The target is nicotinamide-nucleotide amidase, shown here as: MPDDTDGGIEARVGETLRETDATVAVAESCTGGLIGSLLTDVPGSSDYFDRSVVTYSYDAKRDLLAVDRETLDEAGAVSESVARQMARGVRDTADTTWGVATTGVAGPSGGTAETPVGTAYVGVAYAAPWGTGDSSTWVERYEFDGDRTTVKDEIARQALSDLRDAVQRRA

The starting design, a 68-residue minibinder, is: FRNREYRELINRRIAELRKYASATEDELTRIYVKFRKMADAGASLAEIERAYEPFKEMLRRRDEERRR

In silico complex, binder last:
Amino acid sequence: MPDDTDGGIEARVGETLRETDATVAVAESCTGGLIGSLLTDVPGSSDYFDRSVVTYSYDAKRDLLAVDRETLDEAGAVSESVARQMARGVRDTADTTWGVATTGVAGPSGGTAETPVGTAYVGVAYAAPWGTGDSSTWVERYEFDGDRTTVKDEIARQALSDLRDAVQRRA
Amino acid sequence: FRNREYRELINRRIAELRKYASATEDELTRIYVKFRKMADAGASLAEIERAYEPFKEMLRRRDEERRR
């Protein structure tokens, strides 16, 4: 999906979070803070948006999001398992209902055969009420086309779309 | 900063919680991060122990309810 500049997804996800009395925290890598920027463009977003944490290095992911060193060493930062841990880690560090994570290869370099340029993982983690046992995390893999700026924007907007879909399923 | 004594206590308590049949890794991660935050904020070992007990009771009761 190319750049959708009408600004609808960030407002729509905020609406859904507000309707469900839910909060969200974001862990960004390749998106560089763009998700947080989109969310804070919505007036009143402090009602549901707690923080965005940009963690680019392995040490940052470990220190700030509690991502396992072994997972980073075995799978690399651009992986389903790291995206899962990033989403859980930011949710739990911020003590929010939802955590969203992005990790990927925006380009123009840095791709591999397994994760070519344009690859991204989006993780969404849900914190159910204590005692239910219903907390869960989902990760989806995407491949986007375009230059670095376009890929970053597509990843950020996809992450917000995935979050909105997840919140609506729980609503 | 967290130190060795805190890490050992937290890891031990999480391992004990993992023994409950209804415990999930997502939930255990959530509890782990809570204890790590408490330690980083200066909570004592005793405060962490007190915070652990409700989670243990929560999982114990959930296991019992599911067996009924």

The site on the target spans helical residues (Arg62, Asp63 and the stretch from Arg88 to Thr93), strand residues (Tyr126, Ser136, Thr137) and loop residues, including Ala66 and those from Ala127 to Ser135. The binder meets it with its second and third helices. All structures here are computer models, and every outcome is a prediction drawn from them. Each candidate carries replacements in the binder and is compared with the parent sequence, the best design up to that point.

Binder Lys37, in helix 2, rests against target Thr93 and hydrogen-bonds to its backbone. How does binding shift, if at all, with Lys37Leu?

Result: Predicted binding hardly shifts. Leucine keeps the contact with Thr93 but cannot form the hydrogen bond, which therefore seems dispensable.

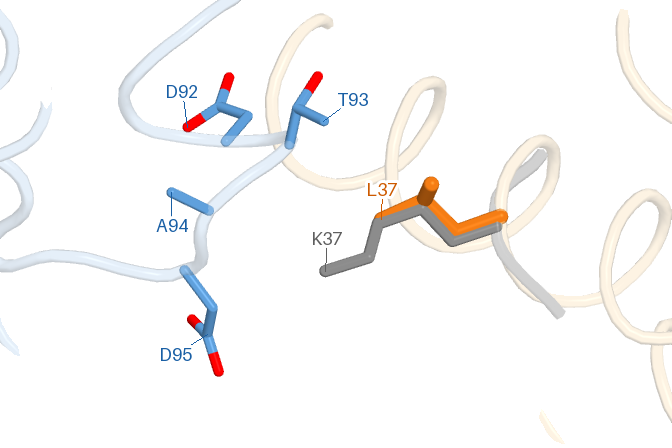
Lys37Leu near target Asp92 and Thr93, with the old side chain gray, the new one orange and the target's residues blue. In every panel, a dashed line is a polar contact in that particular model; a bond that most other predictions lack is treated as absent in the text.

Binder Asp26, in helix 2, forms salt bridges with target Arg88 and Arg91, hydrogen-bonds to Thr137 and lies against Ser135 and Ser136. Would Asp26His mature affinity?

Result: No, predicted affinity falls sharply, and no reliable pose emerges. A bulkier, mostly neutral ring is probably a poor substitute for a carboxylate beside arginines.

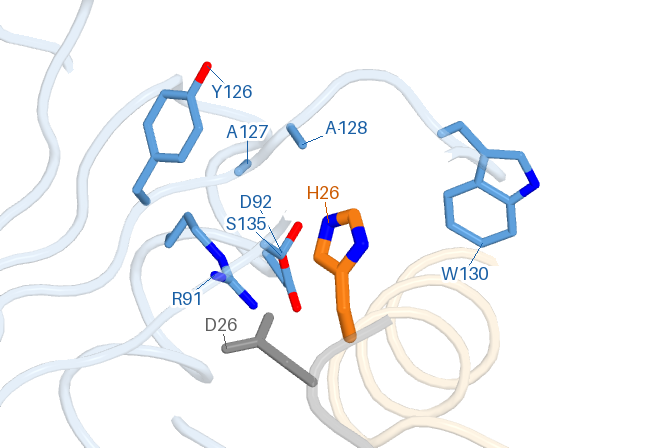
Asp26His with target Arg91, Tyr126 and Ser135.

Does Lys37Gln, changing the residue that bonds to the backbone of target Thr93, make a weaker or stronger partner?

Result: Neither, by prediction. Glutamine keeps the hydrogen bond and gives up the packing. A positive charge appears unnecessary here.

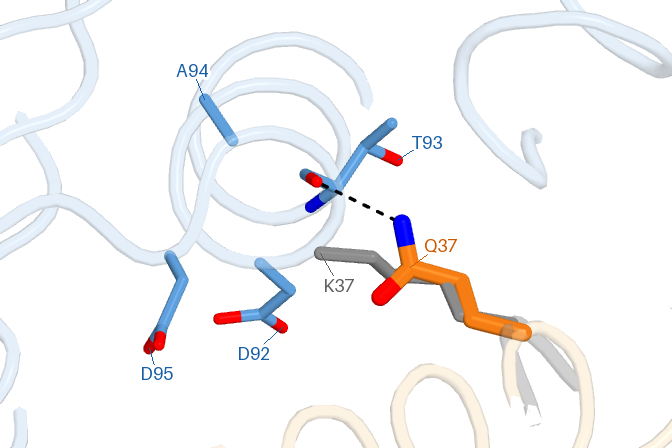
Lys37Gln beside target Thr93.

Binder Glu27, in helix 2, only grazes target Trp130, Gly131 and Gly133. Is Glu27Asn beneficial for engagement?

Result: No, it is predicted to be detrimental, and the binder's placement becomes uncertain. Such light contacts explain little, though losing the negative charge may matter.

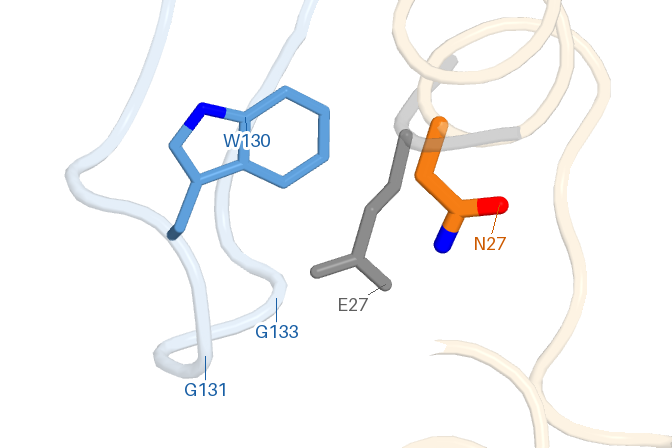
Glu27Asn near target Trp130, Gly131 and Gly133.

Binder Phe55, in helix 3, sits against target Trp130, which Glu27 brushes. What follows for engagement when Glu27His is paired with Phe55Asn?

Result: Much weaker engagement is predicted, with no dependable pose. Losing the charge or the aromatic partner for Trp130 could each contribute.

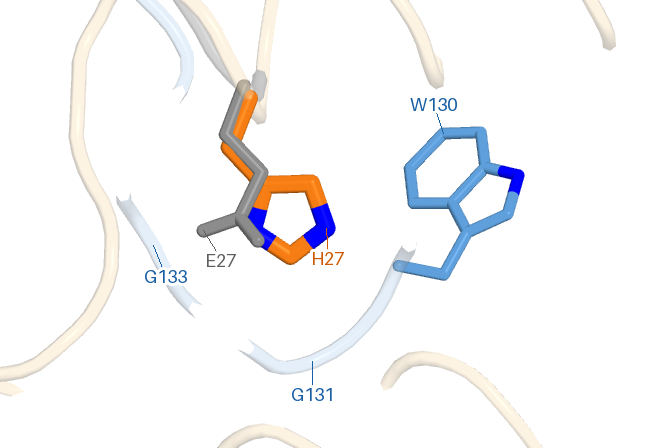
Glu27His with target Trp130, Gly131 and Gly133.

Binder Arg62, in helix 3, hydrogen-bonds to the backbone of target Gly131 and leans on Thr132. Is the binder improved by Arg62Gln?

Result: It appears so in the model, and this becomes the parent sequence. Glutamine keeps the hydrogen bond and settles against Gly131 itself. A shorter, neutral donor may fit this loop more neatly.

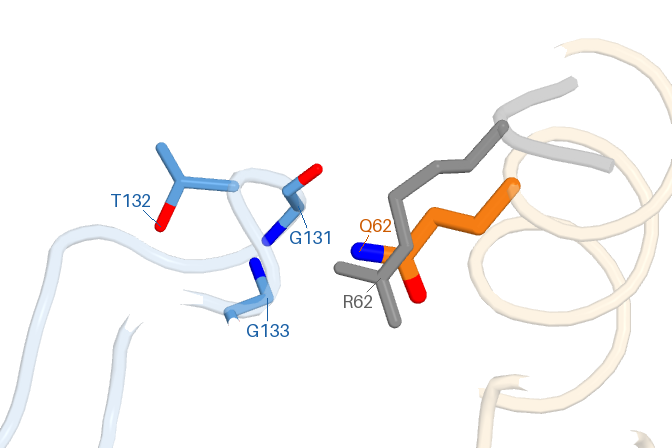
Arg62Gln beside target Gly131 and Thr132.

Binder Gln62 now both bonds to and nestles against target Gly131. Which way, if any, does Gln62Asn shift binding?

Result: Predicted binding shifts downward. The hydrogen bond survives but the packing goes, suggesting that asparagine is too short. Elsewhere, binder Glu27 gains a bond to the Gly131 backbone, Asp26 loses one to the Thr137 backbone, and Arg30 nears the like-charged target Arg91.

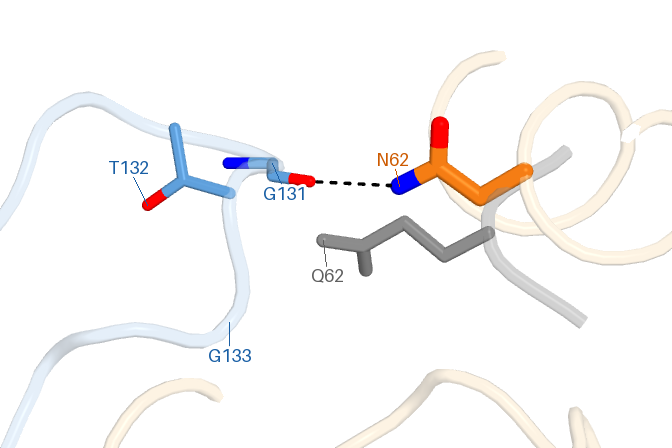
Gln62Asn beside target Gly131 and Thr132.

Binder Thr29, in helix 2, touches target Arg88, while Lys37 holds Thr93. Would Thr29His with Lys37Gln count as affinity maturation?

Result: Yes, predicted affinity rises, and both replacements enter the parent sequence. His29 lies against Arg88 and Asp92 and hydrogen-bonds to the latter, while Gln37 bonds to the Thr93 backbone. Binder Asp26 loses its packing with Arg88, and Arg36 its hold on target Asp63 and Ala66. Since Lys37Gln alone was neutral earlier, the histidine's added reach probably supplies the gain.

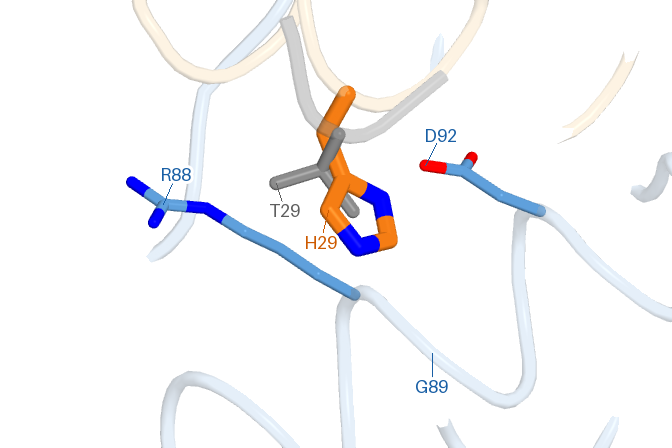
Thr29His with target Arg88, Gly89 and Asp92.

Binder Glu27 now meets target Trp130 and hydrogen-bonds to Ser135. Binder Arg30, also in helix 2, lies against Arg91, Asp92, Ala127 and Trp130, with hydrogen bonds to Asp92, Ala128 and Ser135. Is the candidate with Glu27Asp and Arg30Gly a weaker or stronger partner?

Result: Far weaker by prediction, with no trustworthy pose. Glycine removes a well-connected side chain and tends to destabilize helices, a plausible cause, although this pair cannot assign blame.

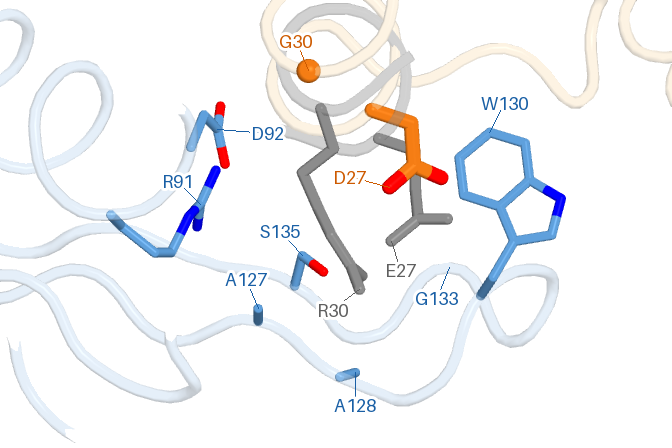
Arg30Gly and Glu27Asp with target Arg91, Asp92, Trp130 and Ser135.

Binder Asp26 pairs with target Arg88 and Arg91, and Lys34, further along helix 2, pairs with target Asp95 and touches Trp130. Can Asp26Asn with Lys34Arg be regarded as beneficial?

Result: No, the predicted harm is large, and the pose is unresolved. Asparagine has aspartate's shape without its charge, so lost salt bridges are a likely factor, but Lys34Arg may contribute.

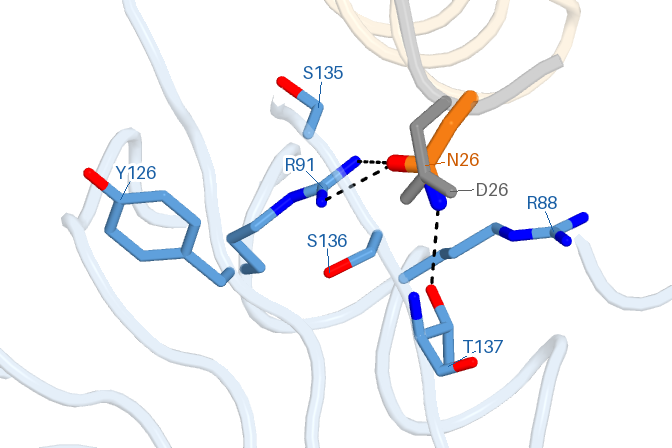
Asp26Asn with target Arg88, Arg91 and Thr137.

Binder Arg36, in helix 2, now just skims target Arg62, Asp63 and Ala66. What consequence would you expect from Arg36Lys?

Result: Essentially no change in engagement is predicted, and the parent sequence stands. Lysine makes no lasting contact, so this position seems peripheral.

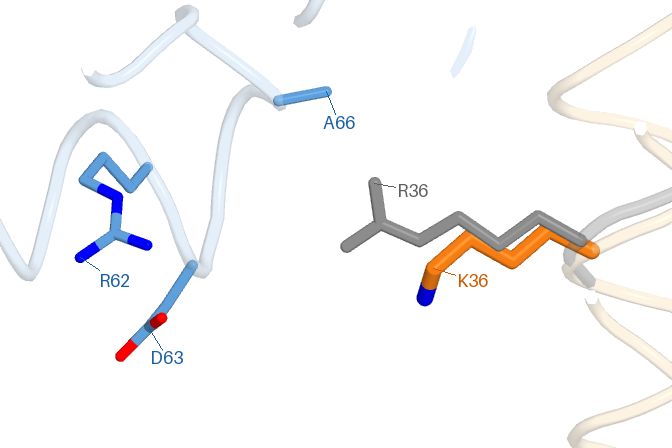
Arg36Lys near target Arg62, Asp63 and Ala66.

Binder Glu25, in helix 2, has only glancing contact with target Arg88. Does Glu25Met improve the binder?

Result: It appears not; predicted binding worsens greatly, and no firm pose is found. The contacts do not explain this, though longer-range attraction to Arg88 may be lost.

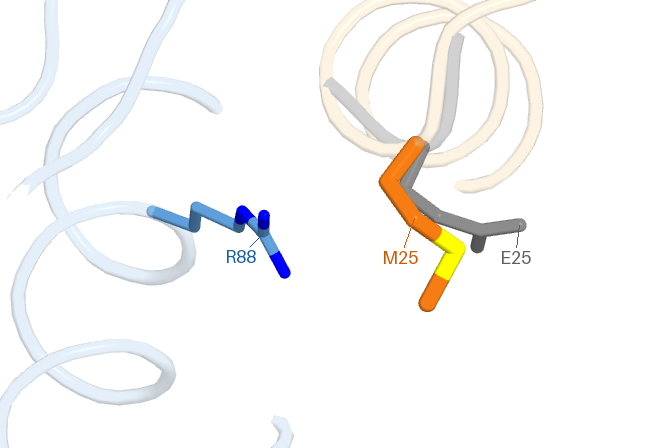
Glu25Met near target Arg88.

Binder Gln37 bonds to target Thr93, and Met58, in helix 3, covers Trp130 and Gly131. How does binding respond to Gln37Leu with Met58Gln?

Result: Predicted binding shifts far downward. Leu37 rests on Thr93, Gln58 keeps only Gly131, and binder Glu27 also leaves Trp130. Leucine was tolerated at position 37 earlier, which points to the loss of methionine's nonpolar contact with the tryptophan.

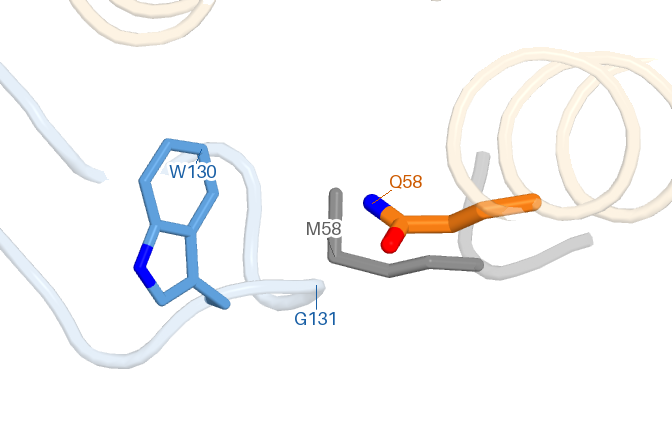
Met58Gln with target Trp130 and Gly131.

Binder Gln37 and Gln62 hydrogen-bond to the backbones of target Thr93 and Gly131, respectively. Would Gln37Asp with Gln62Phe mature affinity?

Result: No, predicted affinity erodes severely, and the pose shifts. Asp37 finds no stable contact, Phe62 merely touches Gly131, and binder Glu27 loses Trp130. Neither new side chain can donate a hydrogen bond, which may explain the loss.

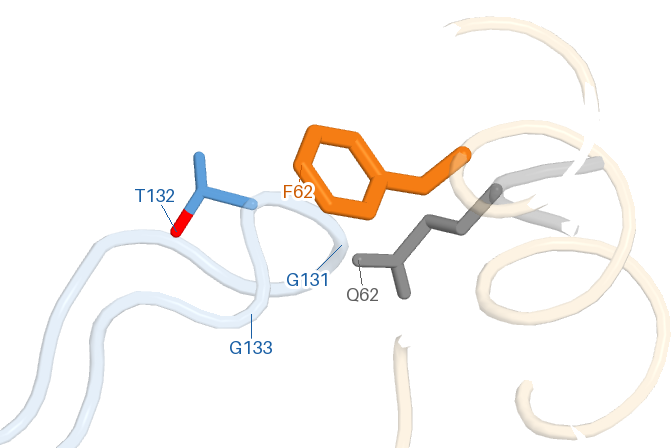
Gln62Phe beside target Gly131 and Thr132.

Binder Asp26 engages target Arg88, Arg91 and Thr137, while Ile31, in helix 2, abuts Trp130. Do Asp26Thr and Ile31Leu together make a weaker or stronger partner?

Result: Much weaker, the model suggests, with no convincing pose. Threonine cannot form the salt bridges, though leucine's different branching might also disturb the fit with Trp130.

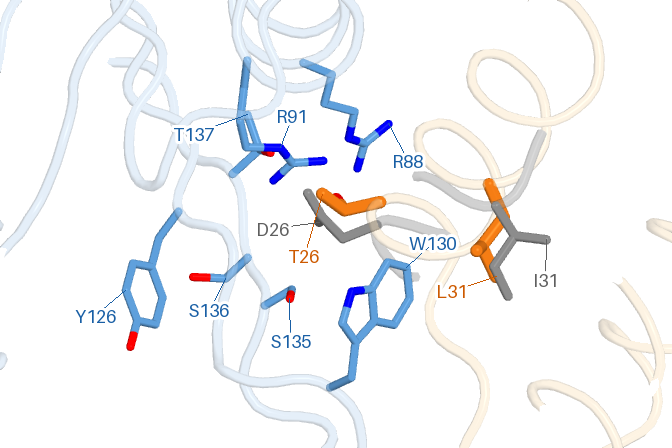
Asp26Thr and Ile31Leu with target Arg88, Arg91, Trp130 and Thr137.

Binder Gln62 sits against target Gly131 and bonds to its backbone. With His29 and Gln37 in place, is Gln62Arg beneficial?

Result: No, it is predicted to be detrimental. Arginine keeps those contacts and adds Thr132, but binder Glu27 loses Trp130 and Ser135, and Arg30 approaches target Arg91. The longer, charged side chain may unsettle its neighbors.

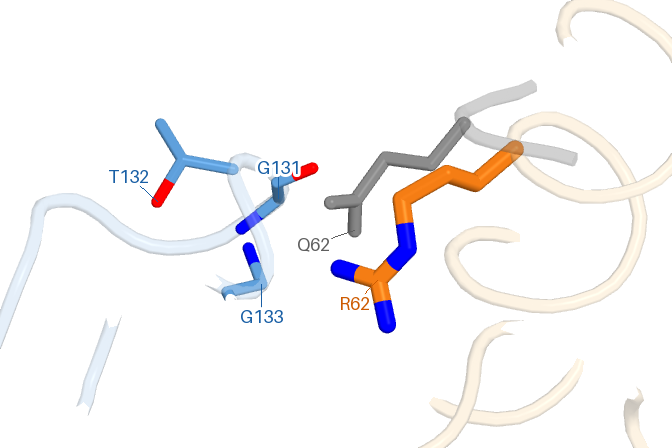
Gln62Arg beside target Gly131 and Thr132.

Binder Asp26 pairs with target Arg88 and Arg91, and His29 spans Arg88 and Asp92. What do Asp26Ile and His29Arg together mean for engagement?

Result: Weaker engagement is predicted, in a different pose. Ile26 meets target Asp63, while Arg29 bonds to the Asp63 backbone and touches Leu64 and Thr93. Removing a negative charge and adding a positive one beside the target's arginines plausibly displaces the binder.

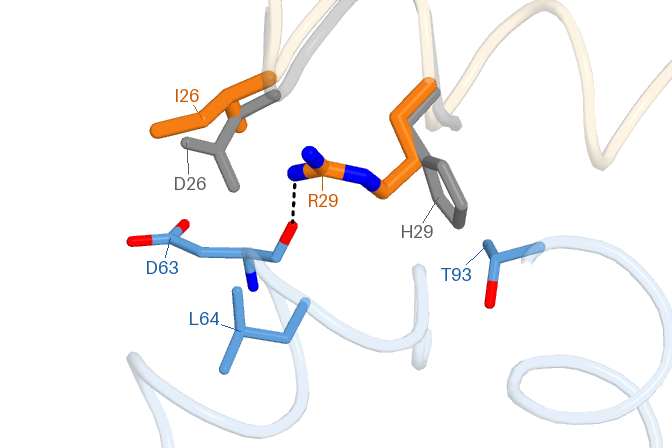
Asp26Ile and His29Arg with target Asp63, Leu64 and Thr93.

Binder Glu27 lies against target Trp130 and hydrogen-bonds to Ser135. Is the binder improved by Glu27Asp alone?

Result: It appears so; predicted binding strengthens, and the replacement is kept. Aspartate preserves both contacts, and binder Asp26 gains a hydrogen bond from its backbone to target Arg91. The shorter acid may let the helix seat better. This also points to Arg30Gly as the cause of the earlier pair's decline.

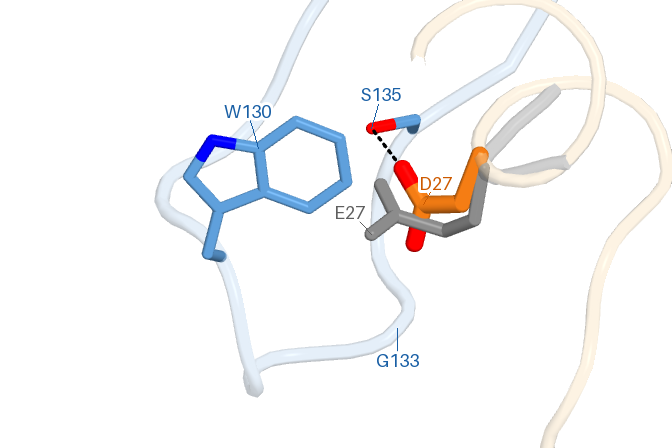
Glu27Asp with target Trp130, Gly133 and Ser135.

The best design carries Glu27Asp, Thr29His, Lys37Gln and Arg62Gln. It is predicted to bind far better than the starting design, with a confidently modeled interface.

Its sequence is: FRNREYRELINRRIAELRKYASATEDDLHRIYVKFRQMADAGASLAEIERAYEPFKEMLRRQDEERRR

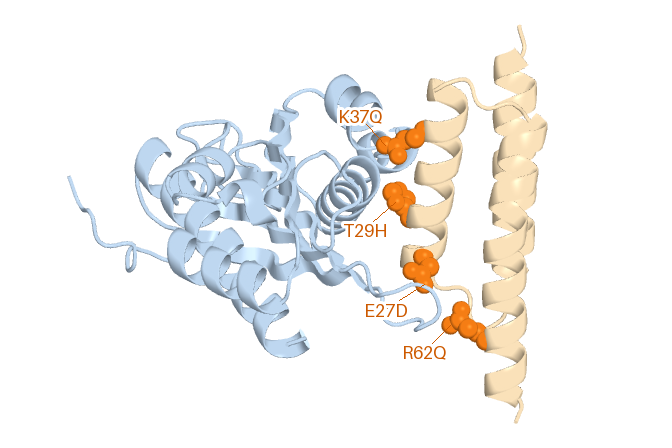
The final complex, with the target pale blue, the binder pale orange and the side chains that differ from the start as orange spheres.

The predictions favor an acidic stretch in binder helix 2: Asp26 facing target Arg88 and Arg91, Glu25 nearby, and the short Asp27 at Trp130 and Ser135. Beside it, they favor His29 reaching target Asp92, and Arg30 extending from Asp92 to the Trp130 loop. Binder Ile31, Phe55 and Met58 give Trp130 nonpolar company, although each was changed only alongside another replacement. At binder position 62, glutamine's length and neutral donor suit the Gly131 backbone better than asparagine or arginine. Positions 36 and 37 are more forgiving, accepting arginine or lysine at the first and lysine, glutamine or leucine at the second.

The predictions argue against removing the negative charges at binder positions 25 to 27, stripping the side chain from position 30, or making the nonpolar partners of target Trp130 polar.